# Shaping a nanobody against a HicB-like antitoxin

The starting design is a 119-residue nanobody that rests all three CDR loops and part of its framework against the target, a bacterial HicB-like antitoxin domain-containing protein.

Target sequence: MKTFGRIYRAIVEPDDPKGFVAILPAIPGLVAHGDSEETAVGLLRELLRNRLVQLEGAGQSLPEDNIQIVWDEEDEEAGAKLITVEV

Starting nanobody: QVQLVESGGGLVQAGGSLRLSCTASGRTLDIYARAWFRQAPGKEREFLATVVLGLSIKYYMDSVKGRFTISRDKGKNTVYLQMDSLKPEDTAVYYCTAGSKSLRTGLYWGQGTQVTVSS

Numbering is sequential along each chain and follows no antibody scheme. CDR2 lies against target I11 and the stretch from I67 to D75, while framework residues F37 and F47 cover target P28. CDR1 meets target I23 and V31, and CDR3 spans target G29 to D15.

All structures and outcomes here are computed rather than measured, with each substitution's effect inferred from how a structure prediction model scores the interface. Each variant is built on and compared with the reference, the best design so far.

## The loops around target V31

What does R34M/S56N/R104P/T105D do? R34 has no steady target contact, S56 hydrogen-bonds to target D72 and D75, and R104 and T105 only graze target G29 to V31.

Result: The set is predicted to be beneficial and becomes the reference. N56 loses its predecessor's bonds, but P104 forms a backbone hydrogen bond with target V31, and D105 meets target L30 and makes a salt bridge with target R51. Better CDR3 anchoring may outweigh the loss, though no substitution is isolated.

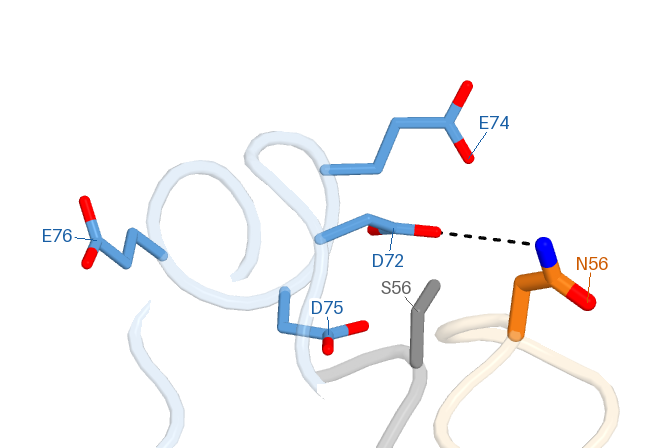
S56N beside target D72 and D75, with the old side chain gray, the new one orange and target residues blue. Only one of the repeated predictions is pictured each time, with dashes for its possible hydrogen bonds; only those that persist from model to model count as bonds in the text.

How does Y32V/S100D fare? Y32 rests on target I23 and V31, and S100 brushes the latter.

Result: It scores above the reference and is carried forward. Binder V32 still touches target V31, K101 gains packing against target D15 and V31, and P104 reaches target L47. The pair may let CDR3 settle closer.

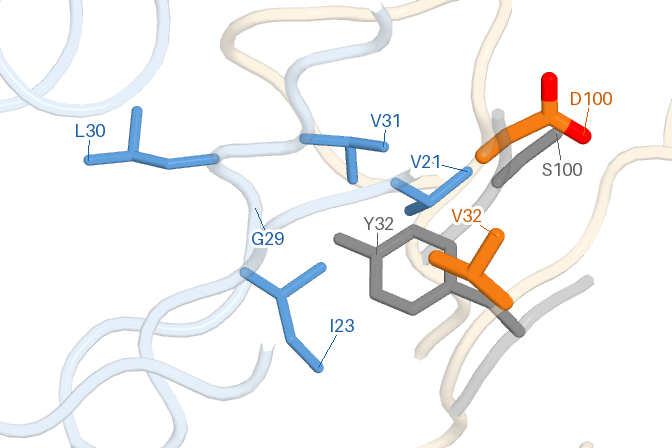
Y32V/S100D near target I23 and V31.

What about V32N/G99P, where binder V32 leans on target V31 and G99 hardly reaches it?

Result: The pair is predicted to be strongly deleterious, and the model cannot place the nanobody confidently. Added polarity on a hydrophobic patch or proline's backbone constraint could be responsible.

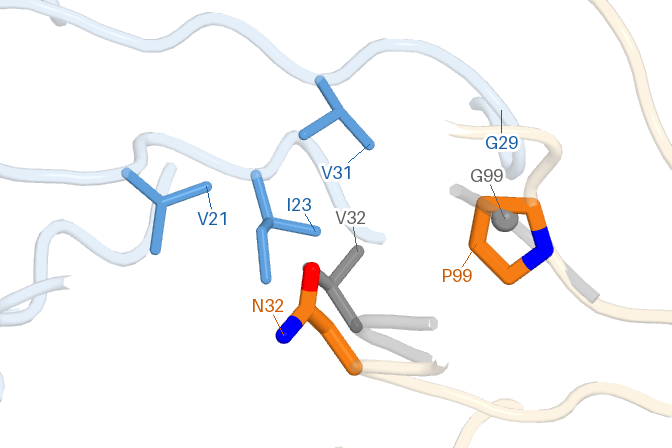
V32N/G99P with target V21, I23, G29 and V31.

What happens with K101R/L107I? K101 forms a salt bridge with target D15 and touches target V21 and V31, while L107 covers target P28 and G29.

Result: This variant scores far below the reference, with no reliable pose. Both substitutions preserve chemical class, so shape may matter at one or both sites.

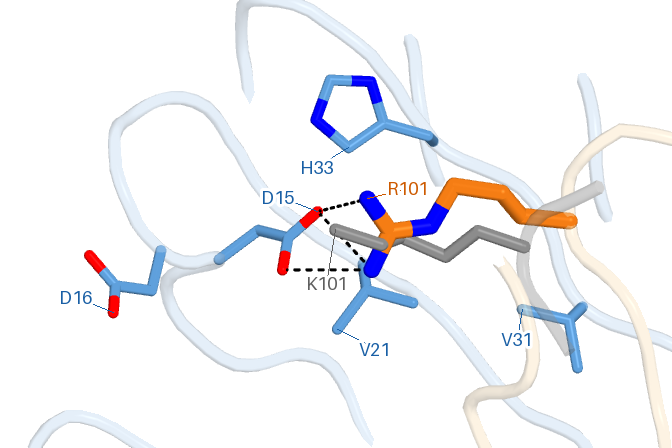
K101R near target D15, V21 and H33.

How does K101L/P104M compare? It replaces the same lysine, along with the proline lying against target V31 and L47.

Result: It is far inferior by the score, and its placement is uncertain. Losing the charge pair or proline's rigidity are plausible causes.

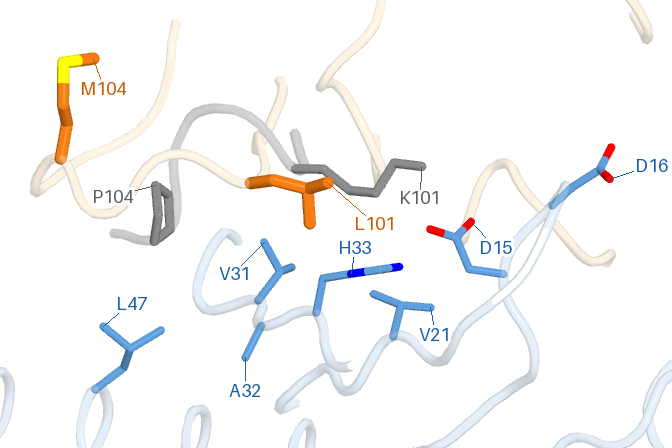
K101L/P104M among target D15, V31, H33 and L47.

## The hydrophobic patches at target I11 and I23

What follows from I57S/P104L? I57 nestles against target I11, W71 and D75, and P104 bonds to the backbone of target V31.

Result: Binding is predicted to be greatly impaired. S57 hydrogen-bonds to target E13, and L104 has no lasting contact. A polar bond probably cannot repay the packing lost in both loops.

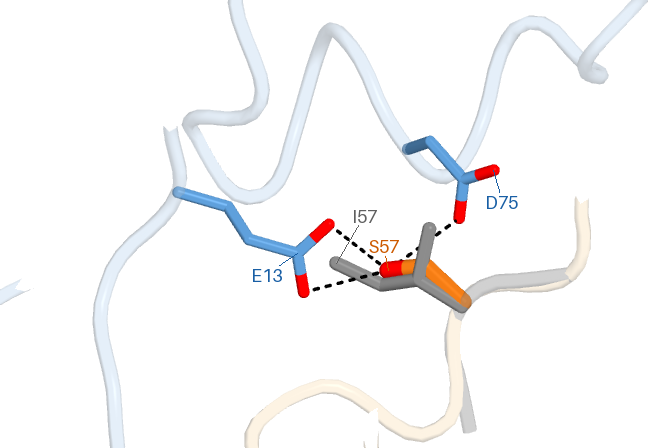
I57S near target E13 and D75, with the old binder laid onto the new pose.

What does G99L do alone, at a glycine that only skims target V31?

Result: It scores far above the reference and takes its place. L99 packs against target I23, G29 and V31, apparently filling a hydrophobic space that glycine leaves empty. Binder V32 and K101 give up target V31, while framework D62 gains a backbone hydrogen bond with target N66.

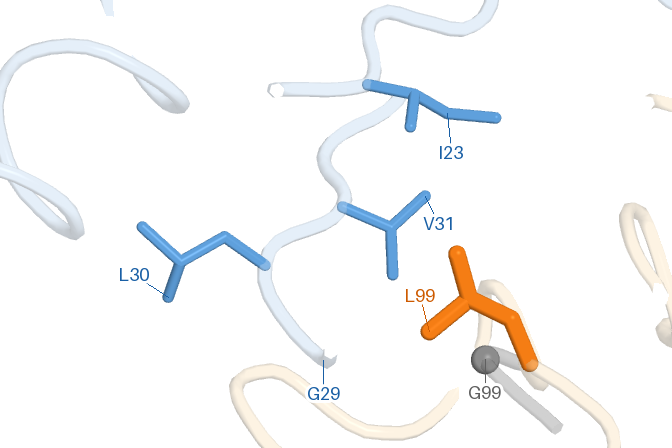
G99L with target I23, G29 and V31.

## CDR2 and the target strand at I67 to I69

What is the effect of G54I/Y59Q? G54 just grazes target E13, whereas Y59 lies across target I11, P25, I67 and I69.

Result: The predicted effect is severely deleterious, and no dependable pose emerges. Glutamine may fail to replace the ring's broad surface, or isoleucine may crowd the loop.

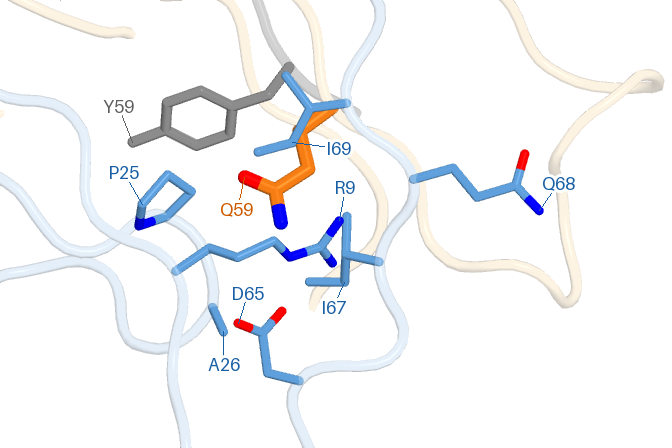
Y59Q near target P25, I67 and I69.

How does V52D/K58V/L99W/L107P score? V52 and L99 share target I23, K58 bonds to the backbone of target V70, and L107 sits on target P28 and G29.

Result: Far below the reference, without a confidently modelled complex. A buried charge, an oversized ring and a constrained backbone are all possible causes.

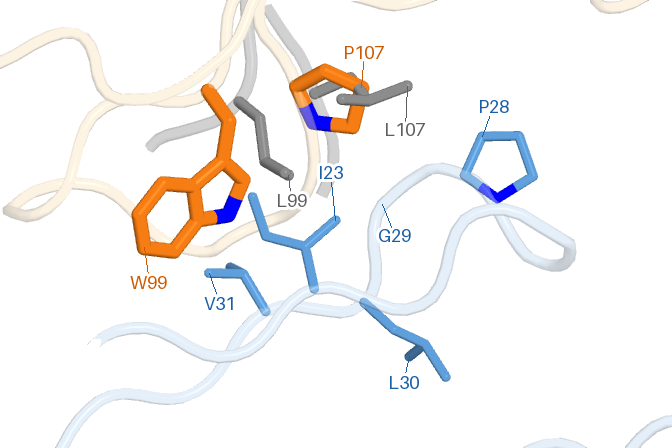
L99W/L107P near target I23, P28 and V31, with the variant laid onto the earlier design's pose.

And K58T alone, where lysine meets target V70 through its main chain?

Result: The substitution is predicted to be neutral and is not kept. T58 makes the same backbone hydrogen bond, which suggests that the lysine side chain contributes little.

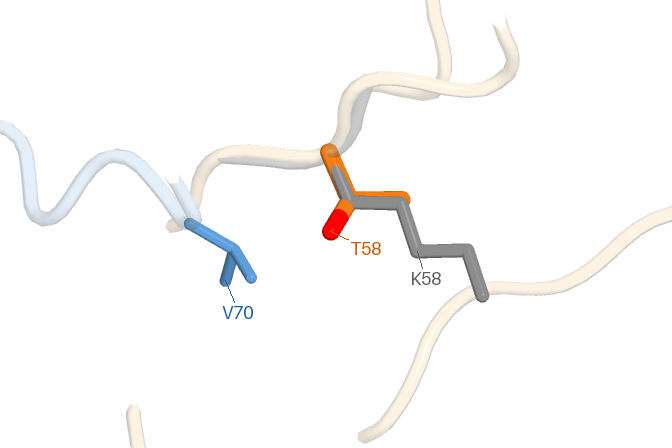
K58T beside target V70.

## The CDR2 tip and the CDR3 flank

What comes of L55K/D105Y? L55 touches target E13, A78 and A80, and D105 now contacts just target L30.

Result: The variant is inferior by the score. K55 adds hydrogen bonds to target E13 and A78, and Y105 reaches target L47 and R51, but G106 loses its backbone bond with target G29. That loss may count for more than the added contacts.

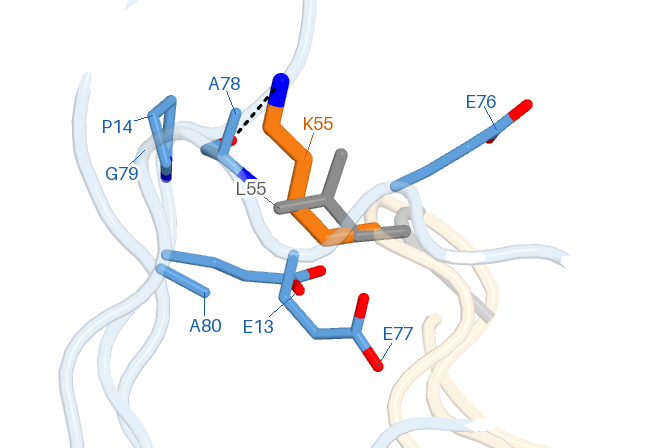
L55K among target E13, P14, A78 and A80.

Where does A33W/D100L/P104W/D105I land? A33 brushes target I23, D100 and P104 now touch target V31 only lightly, and D105 rests on target L30.

Result: It is predicted to impair binding sharply, and the pose is unresolved. Light contact may not mean there is room for bulky hydrophobic groups.

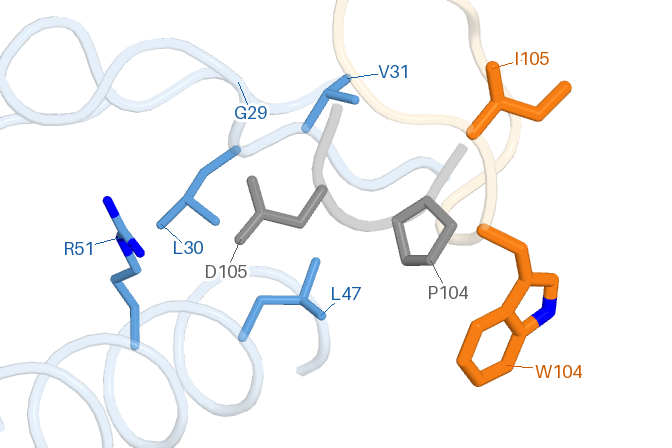
P104W/D105I near target L30, L47 and R51, with the variant overlaid on the earlier design's pose.

What about L55R/Y59S/D100Y/L103M? L55 lies by target A78 and Y59 spans the patch around target P25, while D100 and L103 skim target V31.

Result: This set scores far below the reference. R55 hydrogen-bonds to target E13 and A78, but S59 retains only target I69, and L99 loses target I23. Reduced hydrophobic packing is a likely contributor.

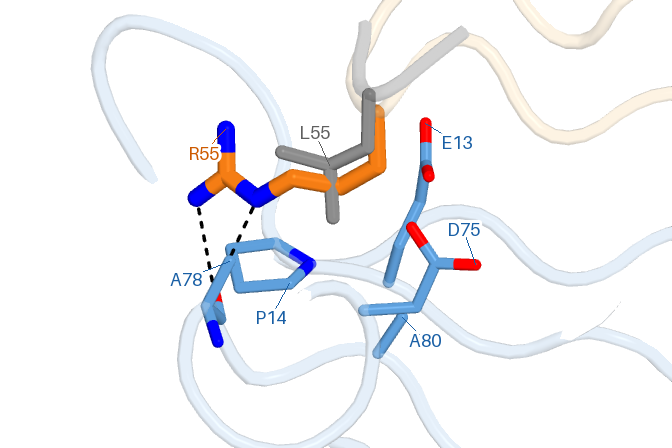
L55R beside target E13, A78 and A80.

How does L55V/K101R behave? L55 meets target E13, A78 and A80, and K101 pairs with target D15 while touching target H33.

Result: It is predicted to be highly deleterious. Both new residues keep those partners, and although D62 loses its backbone bond with target N66, the contacts do not explain so large a drop.

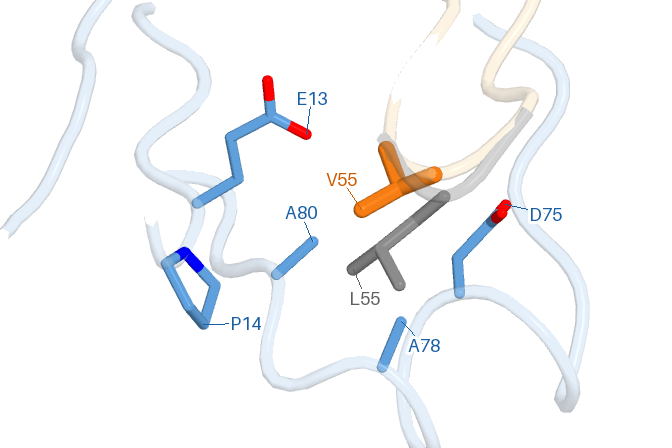
L55V with target E13, A78 and A80.

## The backbone contacts and their surroundings

What does V32I/K58F/L99V/G106I change? Binder V32 touches target V21, L99 sits between target I23 and V31, and K58 and G106 make backbone bonds with target V70 and G29, respectively.

Result: By the score it is far inferior, with no trustworthy placement. Valine may underfill the leucine's space, or position 106 may need glycine's conformational freedom.

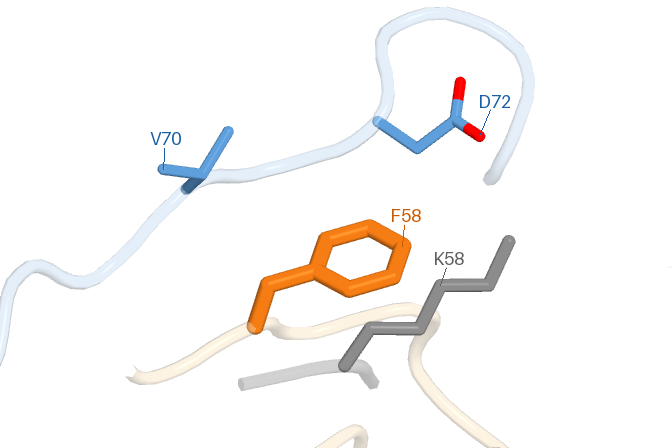
K58F near target V70 and D72.

How does the interface respond to I57M/L107T? I57 contacts target I11, W71 and D75, and L107 covers target P28 and G29.

Result: The variant scores far below the reference, and the pose shifts. M57 leaves target I11, while T107 trades its packing for a hydrogen bond to target G29. F47 loses target P28, and the backbone bond with target V70 passes from K58 to Y60. The original side chains may help keep the two surfaces aligned.

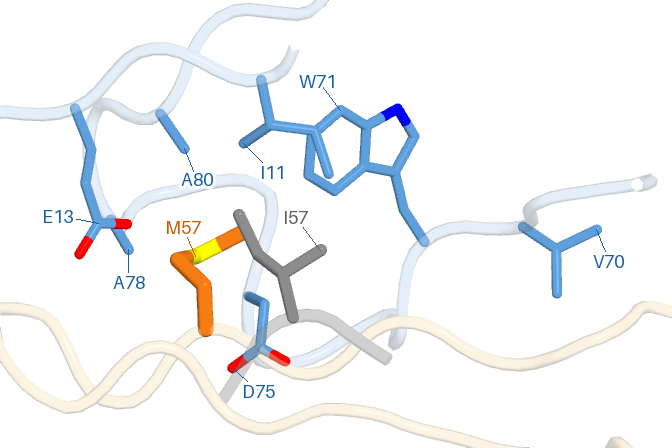
I57M among target I11, W71, D75 and A78.

What does G54N do, at a glycine that scarcely meets target E13?

Result: It scores about level with the reference and is not adopted. N54 hydrogen-bonds to the backbone of target P14, a gain perhaps offset by the cost of shedding water.

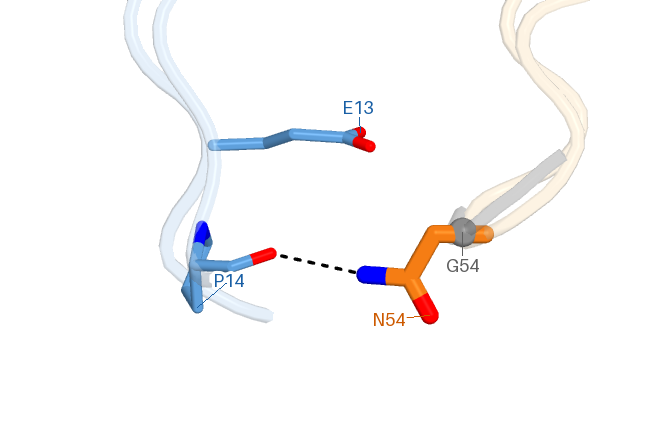
G54N beside target E13 and P14.

## The whole interface

The best design is the G99L variant, which carries Y32V/R34M/S56N/G99L/S100D/R104P/T105D. It scores far above the start, and its interface is predicted with confidence.

Final nanobody: QVQLVESGGGLVQAGGSLRLSCTASGRTLDIVAMAWFRQAPGKEREFLATVVLGLNIKYYMDSVKGRFTISRDKGKNTVYLQMDSLKPEDTAVYYCTALDKSLPDGLYWGQGTQVTVSS

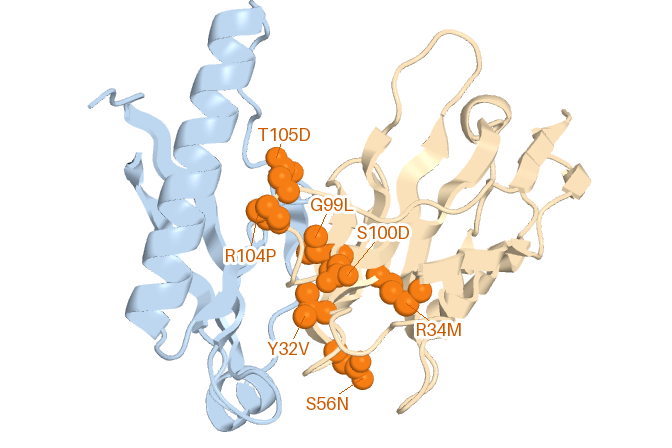
The final complex, with the target pale blue, the binder pale orange and side chains that differ from the start as orange spheres.

The predictions favor a binder that covers this target's hydrophobic patches with well-fitted side chains. The clearest case, supported by a single substitution, is leucine at binder position 99, against target I23, G29 and V31. Combined substitutions point less directly to aliphatic I57 on target I11 and W71, aromatic Y59 on target P25 and I67, and L107 on target P28, which framework F37 and F47 also cover.

Around this packing, the favored design pairs K101 with target D15, keeps L55 and P104, and makes backbone hydrogen bonds from K58, Y60, D62 and G106. Position 54 tolerates asparagine and position 58 threonine, without predicted gain.

The predictions disfavor variants that put polar residues on the hydrophobic contacts, load the CDR3 flank with bulk, or replace K101, even with arginine. Each warning rests on grouped substitutions, but together they suggest preserving close packing before adding hydrogen bonds at the rim.